Researcher: The target is a Planococcaceae protein containing a Mg chelatase-related C-terminal domain. Its site is mostly helical, and the binder is an 87-residue minibinder.

Target sequence: MCSGQGAVIKARKIQRERYGANYTNGIVPIKLFEETTSFTIKQRKRVQDVSFAEKLSSRSAMKILRLAQTISDLNGEVEMSDQSVEEALQWKIKAAEVHQSLMR

Starting binder: PSFEEKEAIGIKALDAFVKYGLKEEEEEEEEEEEEEELEIIEFMVEQLGYLFVDDVFDEMGIPVSEEEFHLIFSRVFAEWRRRVRSQ

A model of the two together, with the target as the first chain:
Amino acid sequence: MCSGQGAVIKARKIQRERYGANYTNGIVPIKLFEETTSFTIKQRKRVQDVSFAEKLSSRSAMKILRLAQTISDLNGEVEMSDQSVEEALQWKIKAAEVHQSLMR
Amino acid sequence: PSFEEKEAIGIKALDAFVKYGLKEEEEEEEEEEEEEELEIIEFMVEQLGYLFVDDVFDEMGIPVSEEEFHLIFSRVFAEWRRRVRSQ
Repeated sequence: MCSGQGAVIKARKIQRERYGANYTNGIVPIKLFEETTSFTIKQRKRVQDVSFAEKLSSRSAMKILRLAQTISDLNGEVEMSDQSVEEALQWKIKAAEVHQSLMR
Repeated sequence: PSFEEKEAIGIKALDAFVKYGLKEEEEEEEEEEEEEELEIIEFMVEQLGYLFVDDVFDEMGIPVSEEEFHLIFSRVFAEWRRRVRSQ
């Protein structure tokens, strides 16, 4: 099993191969992100459905997919896994709770 | 909100992201685990913190350009990293 340092190095290598040296999942232009990632129509629809149910914007849907790809990269997965999508969705829900505490 | 207010909000958001999103479980001092965990946390903050802070600004209705946001996040990440490393 890779150490945490090894996982980060591997994830950065995967991202570099996907986009080139100048981009991370968080800053890559949306067109390039969609063209180079392997998320399925089913994964996109899952994220869109949850985003709609939680009253999130369409912009939020793409942020969740970017997060899911980052989770997959850390796990050494070239293709975005369904588990990474579910983890990203849970993280977004938790982030909303954090936003509430910050607004106080 | 002023640029300084946006920075302050960003710093609080990153602190919350790490505390409640990444380090929710308690953490005891173990030298090697701390170093490896810190590198992972810095990676996550660099990659996910950007999205999280942007999302906080969006929810609060704070208007920012992409360039202004990039500058704010740069300063916020640097300050967060400085605080973590000085402990």

How do they meet?

Modeller: Binder helix 2 lies across hydrophobic target residues such as L67 and L74, flanked by basic R12 and K63. Helix 1 meets the target between W91 and L102. All structures and binding outcomes here are computed predictions, not measurements. Each variant is compared with the template, meaning the best design so far.

Researcher: What do Y20K and E24I do in helix 1?

Modeller: They are predicted to be neutral. K20 keeps tyrosine's contact with target V98 and hydrogen-bonds to S101, while I24 loses the salt bridge to target K94. These may cancel, and the template stays.

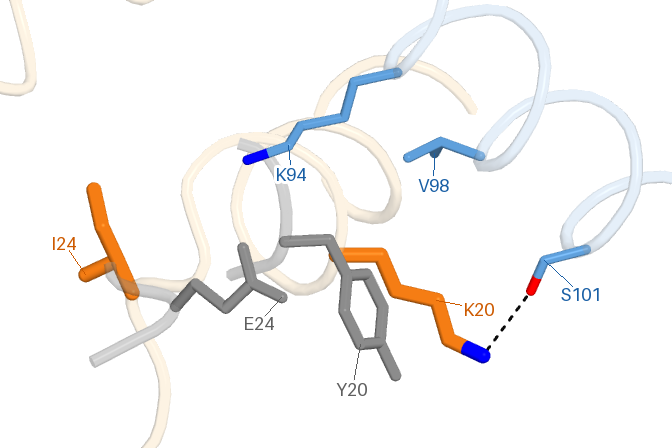
Y20K and E24I near target K94, V98 and S101, with old side chains gray, new ones orange and target residues blue. In every panel, a dashed line is a polar contact in that particular model; the text goes by what most predictions agree on, which may be fewer bonds.

Researcher: And K12F with F17W?

Modeller: Again the prediction is neutral. The pose shifts, F12 finds no steady partner, and position 17 leaves target W91, only grazing V98.

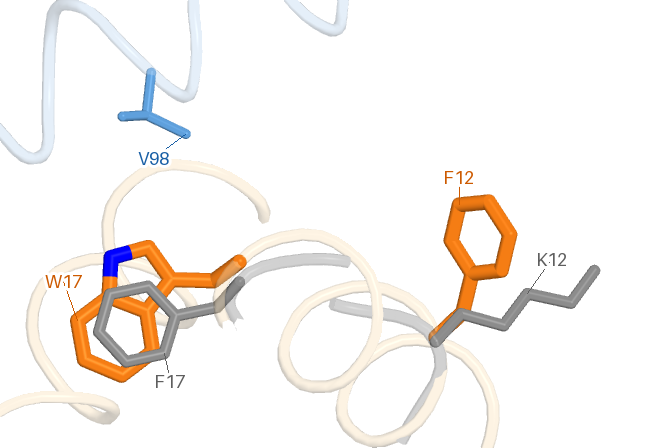
F17W and K12F with target V98, the old binder overlaid on the new pose.

Researcher: What about M44K and L48I in helix 2?

Modeller: This pair is predicted to be strongly beneficial and becomes the template. K44 rests against target L74, which methionine only brushed. I48 keeps target L67 and exchanges T70 for W91. Lysine's aliphatic stem and the branched isoleucine may fit this hydrophobic patch better, though neither can be credited alone.

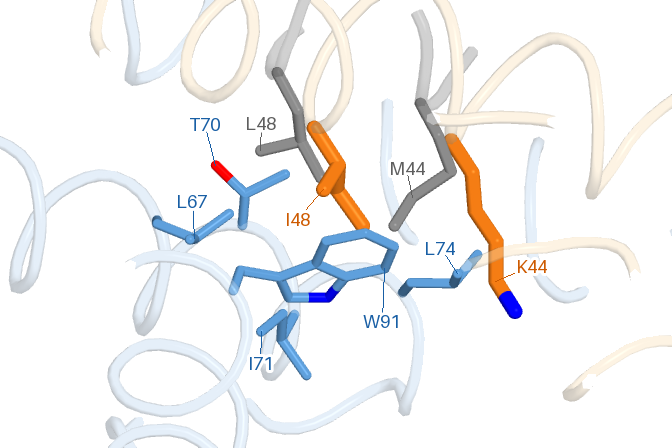
L48I and M44K among target L67, T70, L74 and W91.

Researcher: I40W and D58W?

Modeller: They are predicted to be strongly deleterious. W40 presses on target G4, A7 and L74, where isoleucine sat loosely. W58 trades a salt bridge with target K63 for contact with target R59. Crowding or the lost charge pair could be responsible.

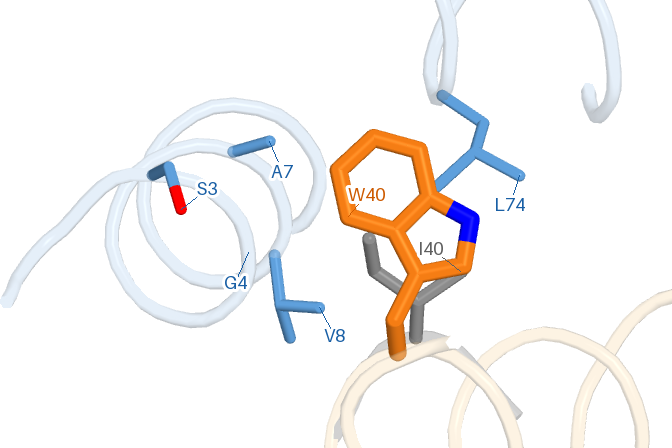
I40W beside target G4, A7 and L74.

Researcher: How does Q47H with E59N fare?

Modeller: The prediction is sharply deleterious. H47 retains target T24 but loses T70 and glutamine's hydrogen bond to Q15. N59 still touches target H99, without the backbone hydrogen bond or the salt bridge to K92. Either polar loss could matter.

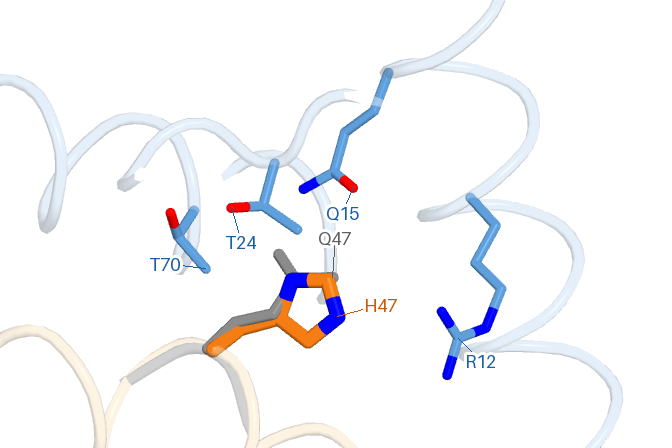
Q47H near target Q15, T24 and T70.

Researcher: Suppose E59S comes with M60Y.

Modeller: That is predicted to be neutral. S59 gives up the bridge to target K92 but hydrogen-bonds to H99, and Y60 adds hydrogen bonds to the target backbone at L102 and M103. The bridge seems dispensable or compensated.

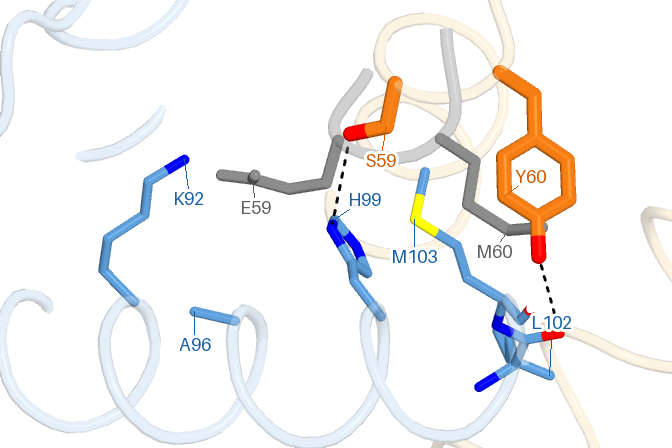
M60Y and E59S beside target K92, H99, L102 and M103.

Researcher: A16L and E39L?

Modeller: Their predicted effect is neutral. The larger L16 reaches target L102 as well as V98, while L39 meets target Q5 as glutamate did.

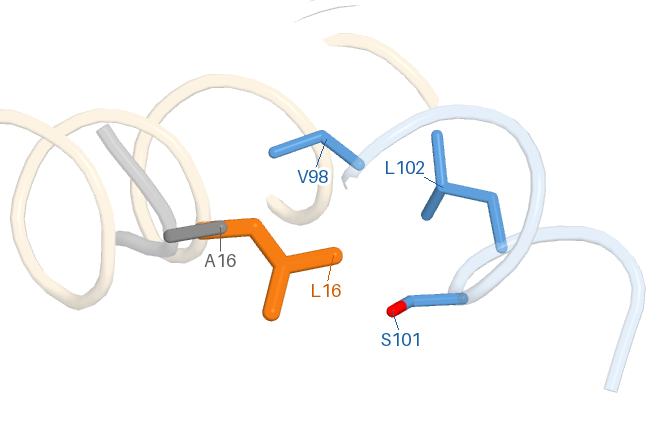
A16L near target V98 and L102.

Researcher: What happens with F17V and Q47I?

Modeller: The variant is predicted to be highly deleterious. The smaller V17 loses target W91. I47 lies against target L67 and T70 but cannot hydrogen-bond to Q15. Its hydrophobic contact apparently cannot cover these losses.

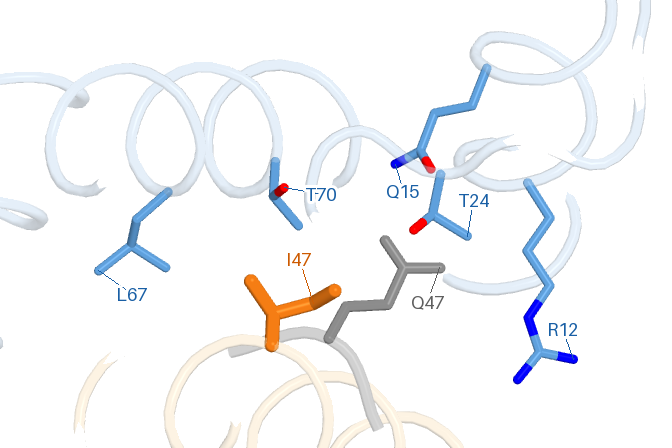
Q47I among target Q15, L67 and T70.

Researcher: And F17I with I48F?

Modeller: These are predicted to be deleterious. Both positions keep target W91, with I17 adding target A95 and V98, and F48 adding target T70 and I71. The extra contacts don't explain the decline, though the ring at 48 may be too bulky.

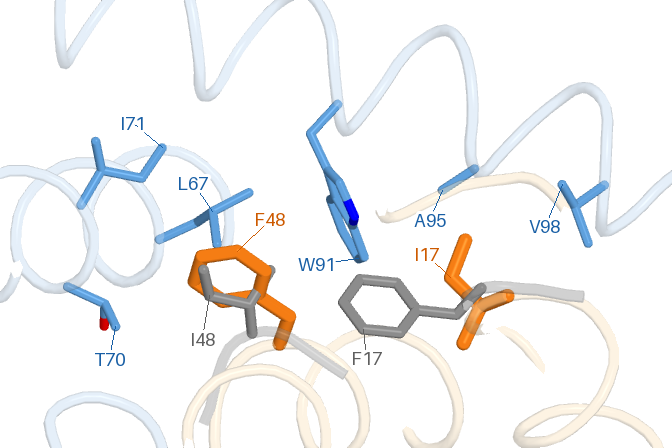
I48F and F17I with target I71, W91, A95 and V98.

Researcher: E36Y and Q47S?

Modeller: A strongly deleterious effect is predicted. Position 36 only skims the target either way. The short S47 keeps target T70 but loses Q15 and T24, and the pose shifts, separating binder K44 from target L74.

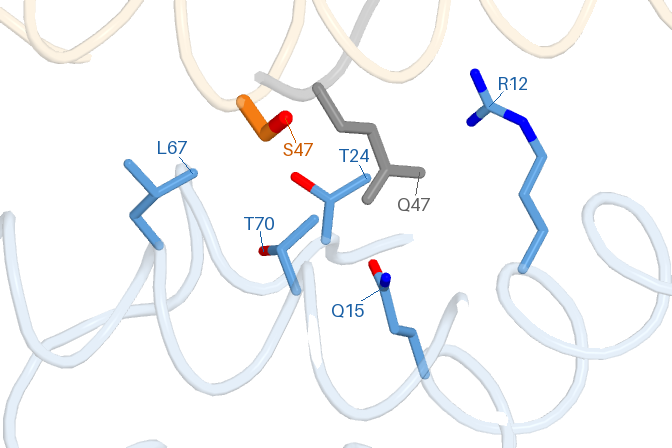
Q47S near target Q15, T24 and T70.

Researcher: What if E39L accompanies I48M?

Modeller: The pair is predicted to be neutral. L39 stays on target Q5, and M48 adds target I71 to L67 and W91. A flexible hydrophobic chain seems acceptable there.

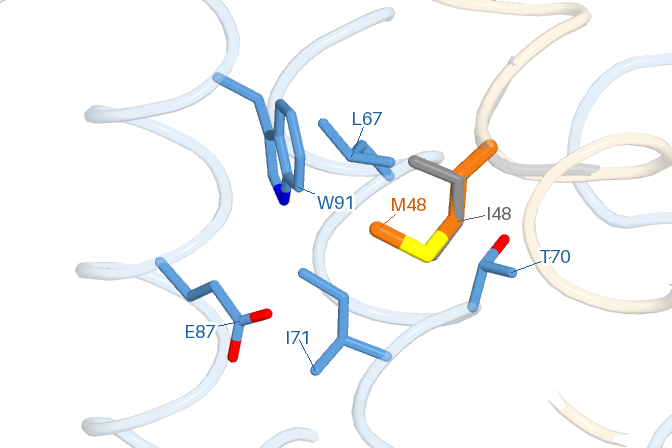
I48M among target L67, I71 and W91.

Researcher: How about Y20R and E59R?

Modeller: They are predicted to be beneficial, and both join the template. R20 hydrogen-bonds to target S101, whereas tyrosine only grazed K94. Binder R59 replaces the salt bridge to target K92 with a hydrogen bond to its backbone, and lies along A96 and H99. Together these gains may outweigh having like charges close by.

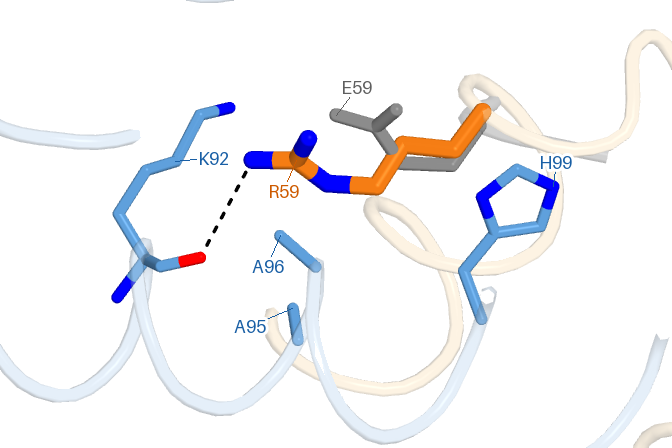
E59R beside target K92, A96 and H99.

Researcher: K44Y and M60Y?

Modeller: This variant is predicted to be severely deleterious. Position 44 still meets target L74, and 60 still meets target H99 and M103, so the contacts offer little explanation. M60Y was tolerated earlier, which casts suspicion on K44Y, but the background differed.

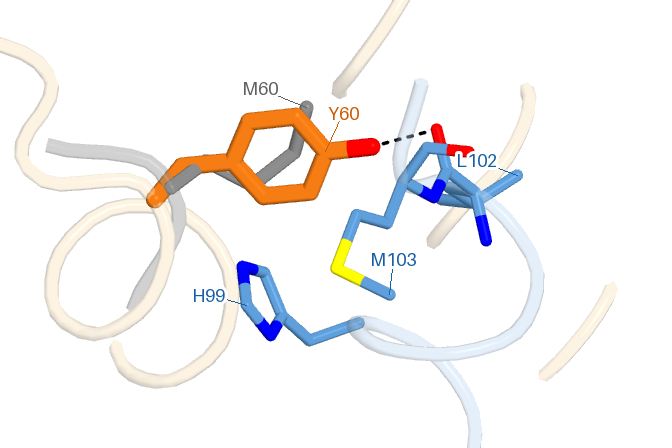
M60Y near target H99, L102 and M103.

Researcher: What of L51I with H70Q, in helix 3?

Modeller: They are predicted to be deleterious. Q70 adds a hydrogen bond to the backbone of target I27, while I51 swaps target G26 and R66 for I64 and K92. The pose shifts and helix 1 loses several hydrophobic contacts, which may be the cost.

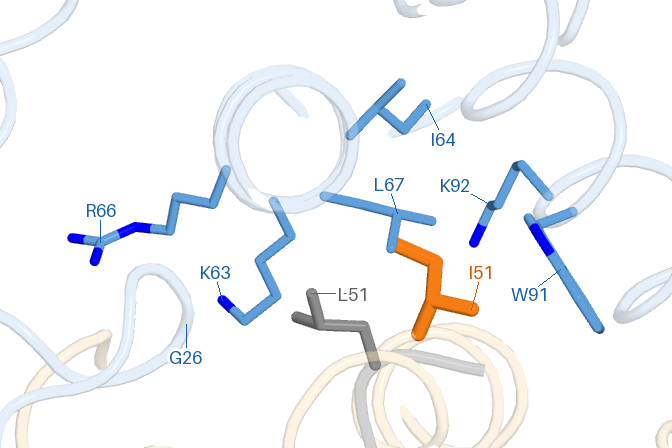
L51I among target G26, I64, R66 and K92.

Researcher: And K12M with Q47S?

Modeller: The prediction is strongly deleterious. M12 preserves lysine's contact with target L102, but S47 again loses target Q15 and T24, the likelier cause. Binder E24 also loses its bridge to target K94.

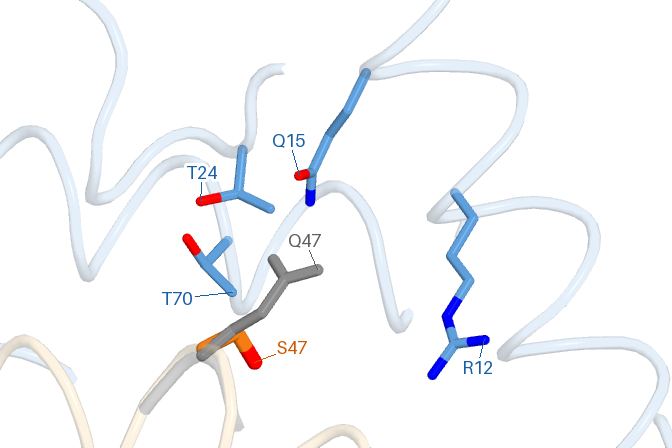
Q47S beside target R12, Q15, T24 and T70.

Researcher: E30F and L51I?

Modeller: These are predicted to be neutral. Loop position 30 has no steady target contact, and I51 keeps leucine's partners. The earlier setback may therefore reflect H70Q or that combination.

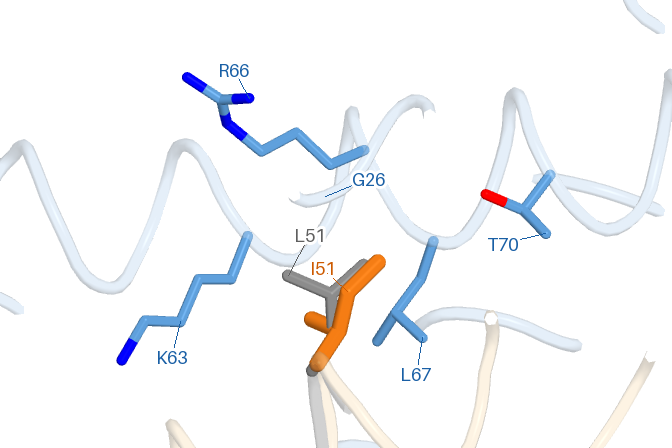
L51I with target G26, K63, R66 and L67.

Researcher: What do Q47R and R59L give?

Modeller: They are predicted to be highly deleterious. R47 still hydrogen-bonds to target Q15, but loses T70 and brings positive charge near R12. L59 stays against target A96 and H99 without bonding to the K92 backbone. Reaching Q15 is apparently not enough.

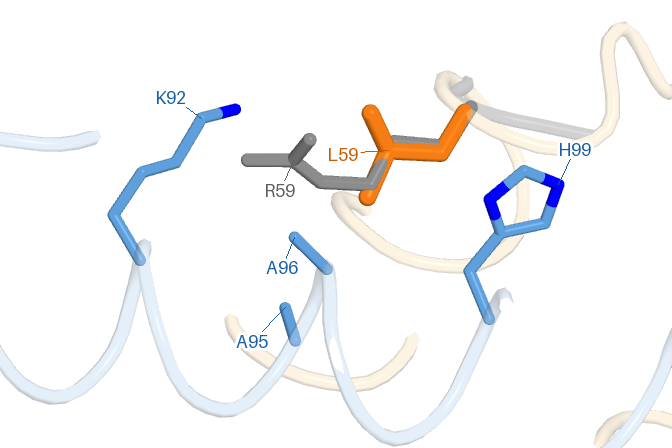
R59L near target K92, A96 and H99.

Researcher: A13M and E24Q?

Modeller: A neutral result is predicted. M13 firms up a slight contact with target L102, perhaps offsetting Q24's loss of the salt bridge to target K94.

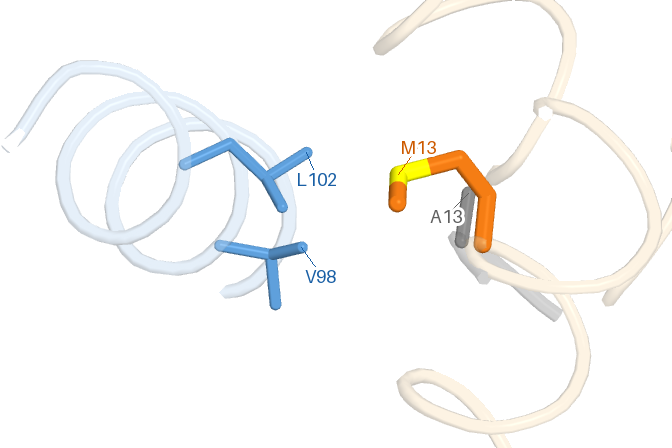
A13M beside target V98 and L102.

Researcher: Which design is best overall?

Modeller: The template carrying Y20R, M44K, L48I and E59R. Its predicted binding is far better than the start's, and its interface is modelled with confidence.

Final binder: PSFEEKEAIGIKALDAFVKRGLKEEEEEEEEEEEEEELEIIEFKVEQIGYLFVDDVFDRMGIPVSEEEFHLIFSRVFAEWRRRVRSQ

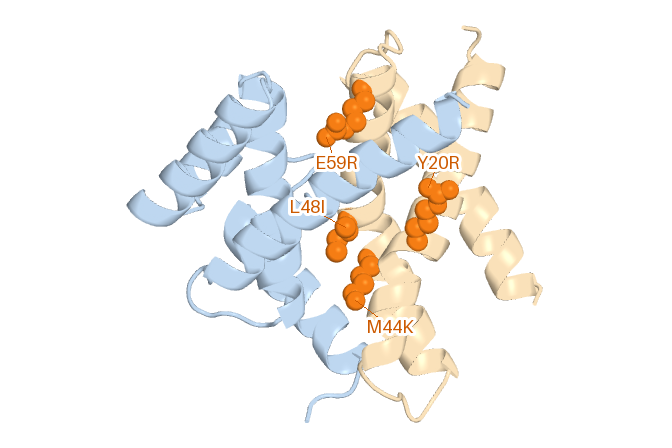
The final complex, with the target pale blue, the binder pale orange and mutated side chains as orange spheres.

Researcher: So what does this target want from a binder?

Modeller: The predictions favor glutamine at binder position 47, long enough to bond with target Q15 and uncharged beside R12. Every replacement fares far worse, although each comes with a second mutation.

They also favor lysine at 44 against target L74, paired with isoleucine or methionine at 48 against target L67 and W91. Leucine suits 51, where isoleucine can be tolerated. Arginines at 20 and 59 are favored together, reaching target S101 and the K92 backbone. Binder F43 and F52 supply broad hydrophobic contact, while E46, D54 and D55 pair with target R12, K63 and K92, though no variant tests these.

Variants with aromatics at binder positions 40, 44, 48 or 58 are disfavored, with the blame shared by their partner mutations. Extra hydrophobic contact alone brings no predicted gain, so the favored design keeps its polar partners and avoids added bulk at those positions.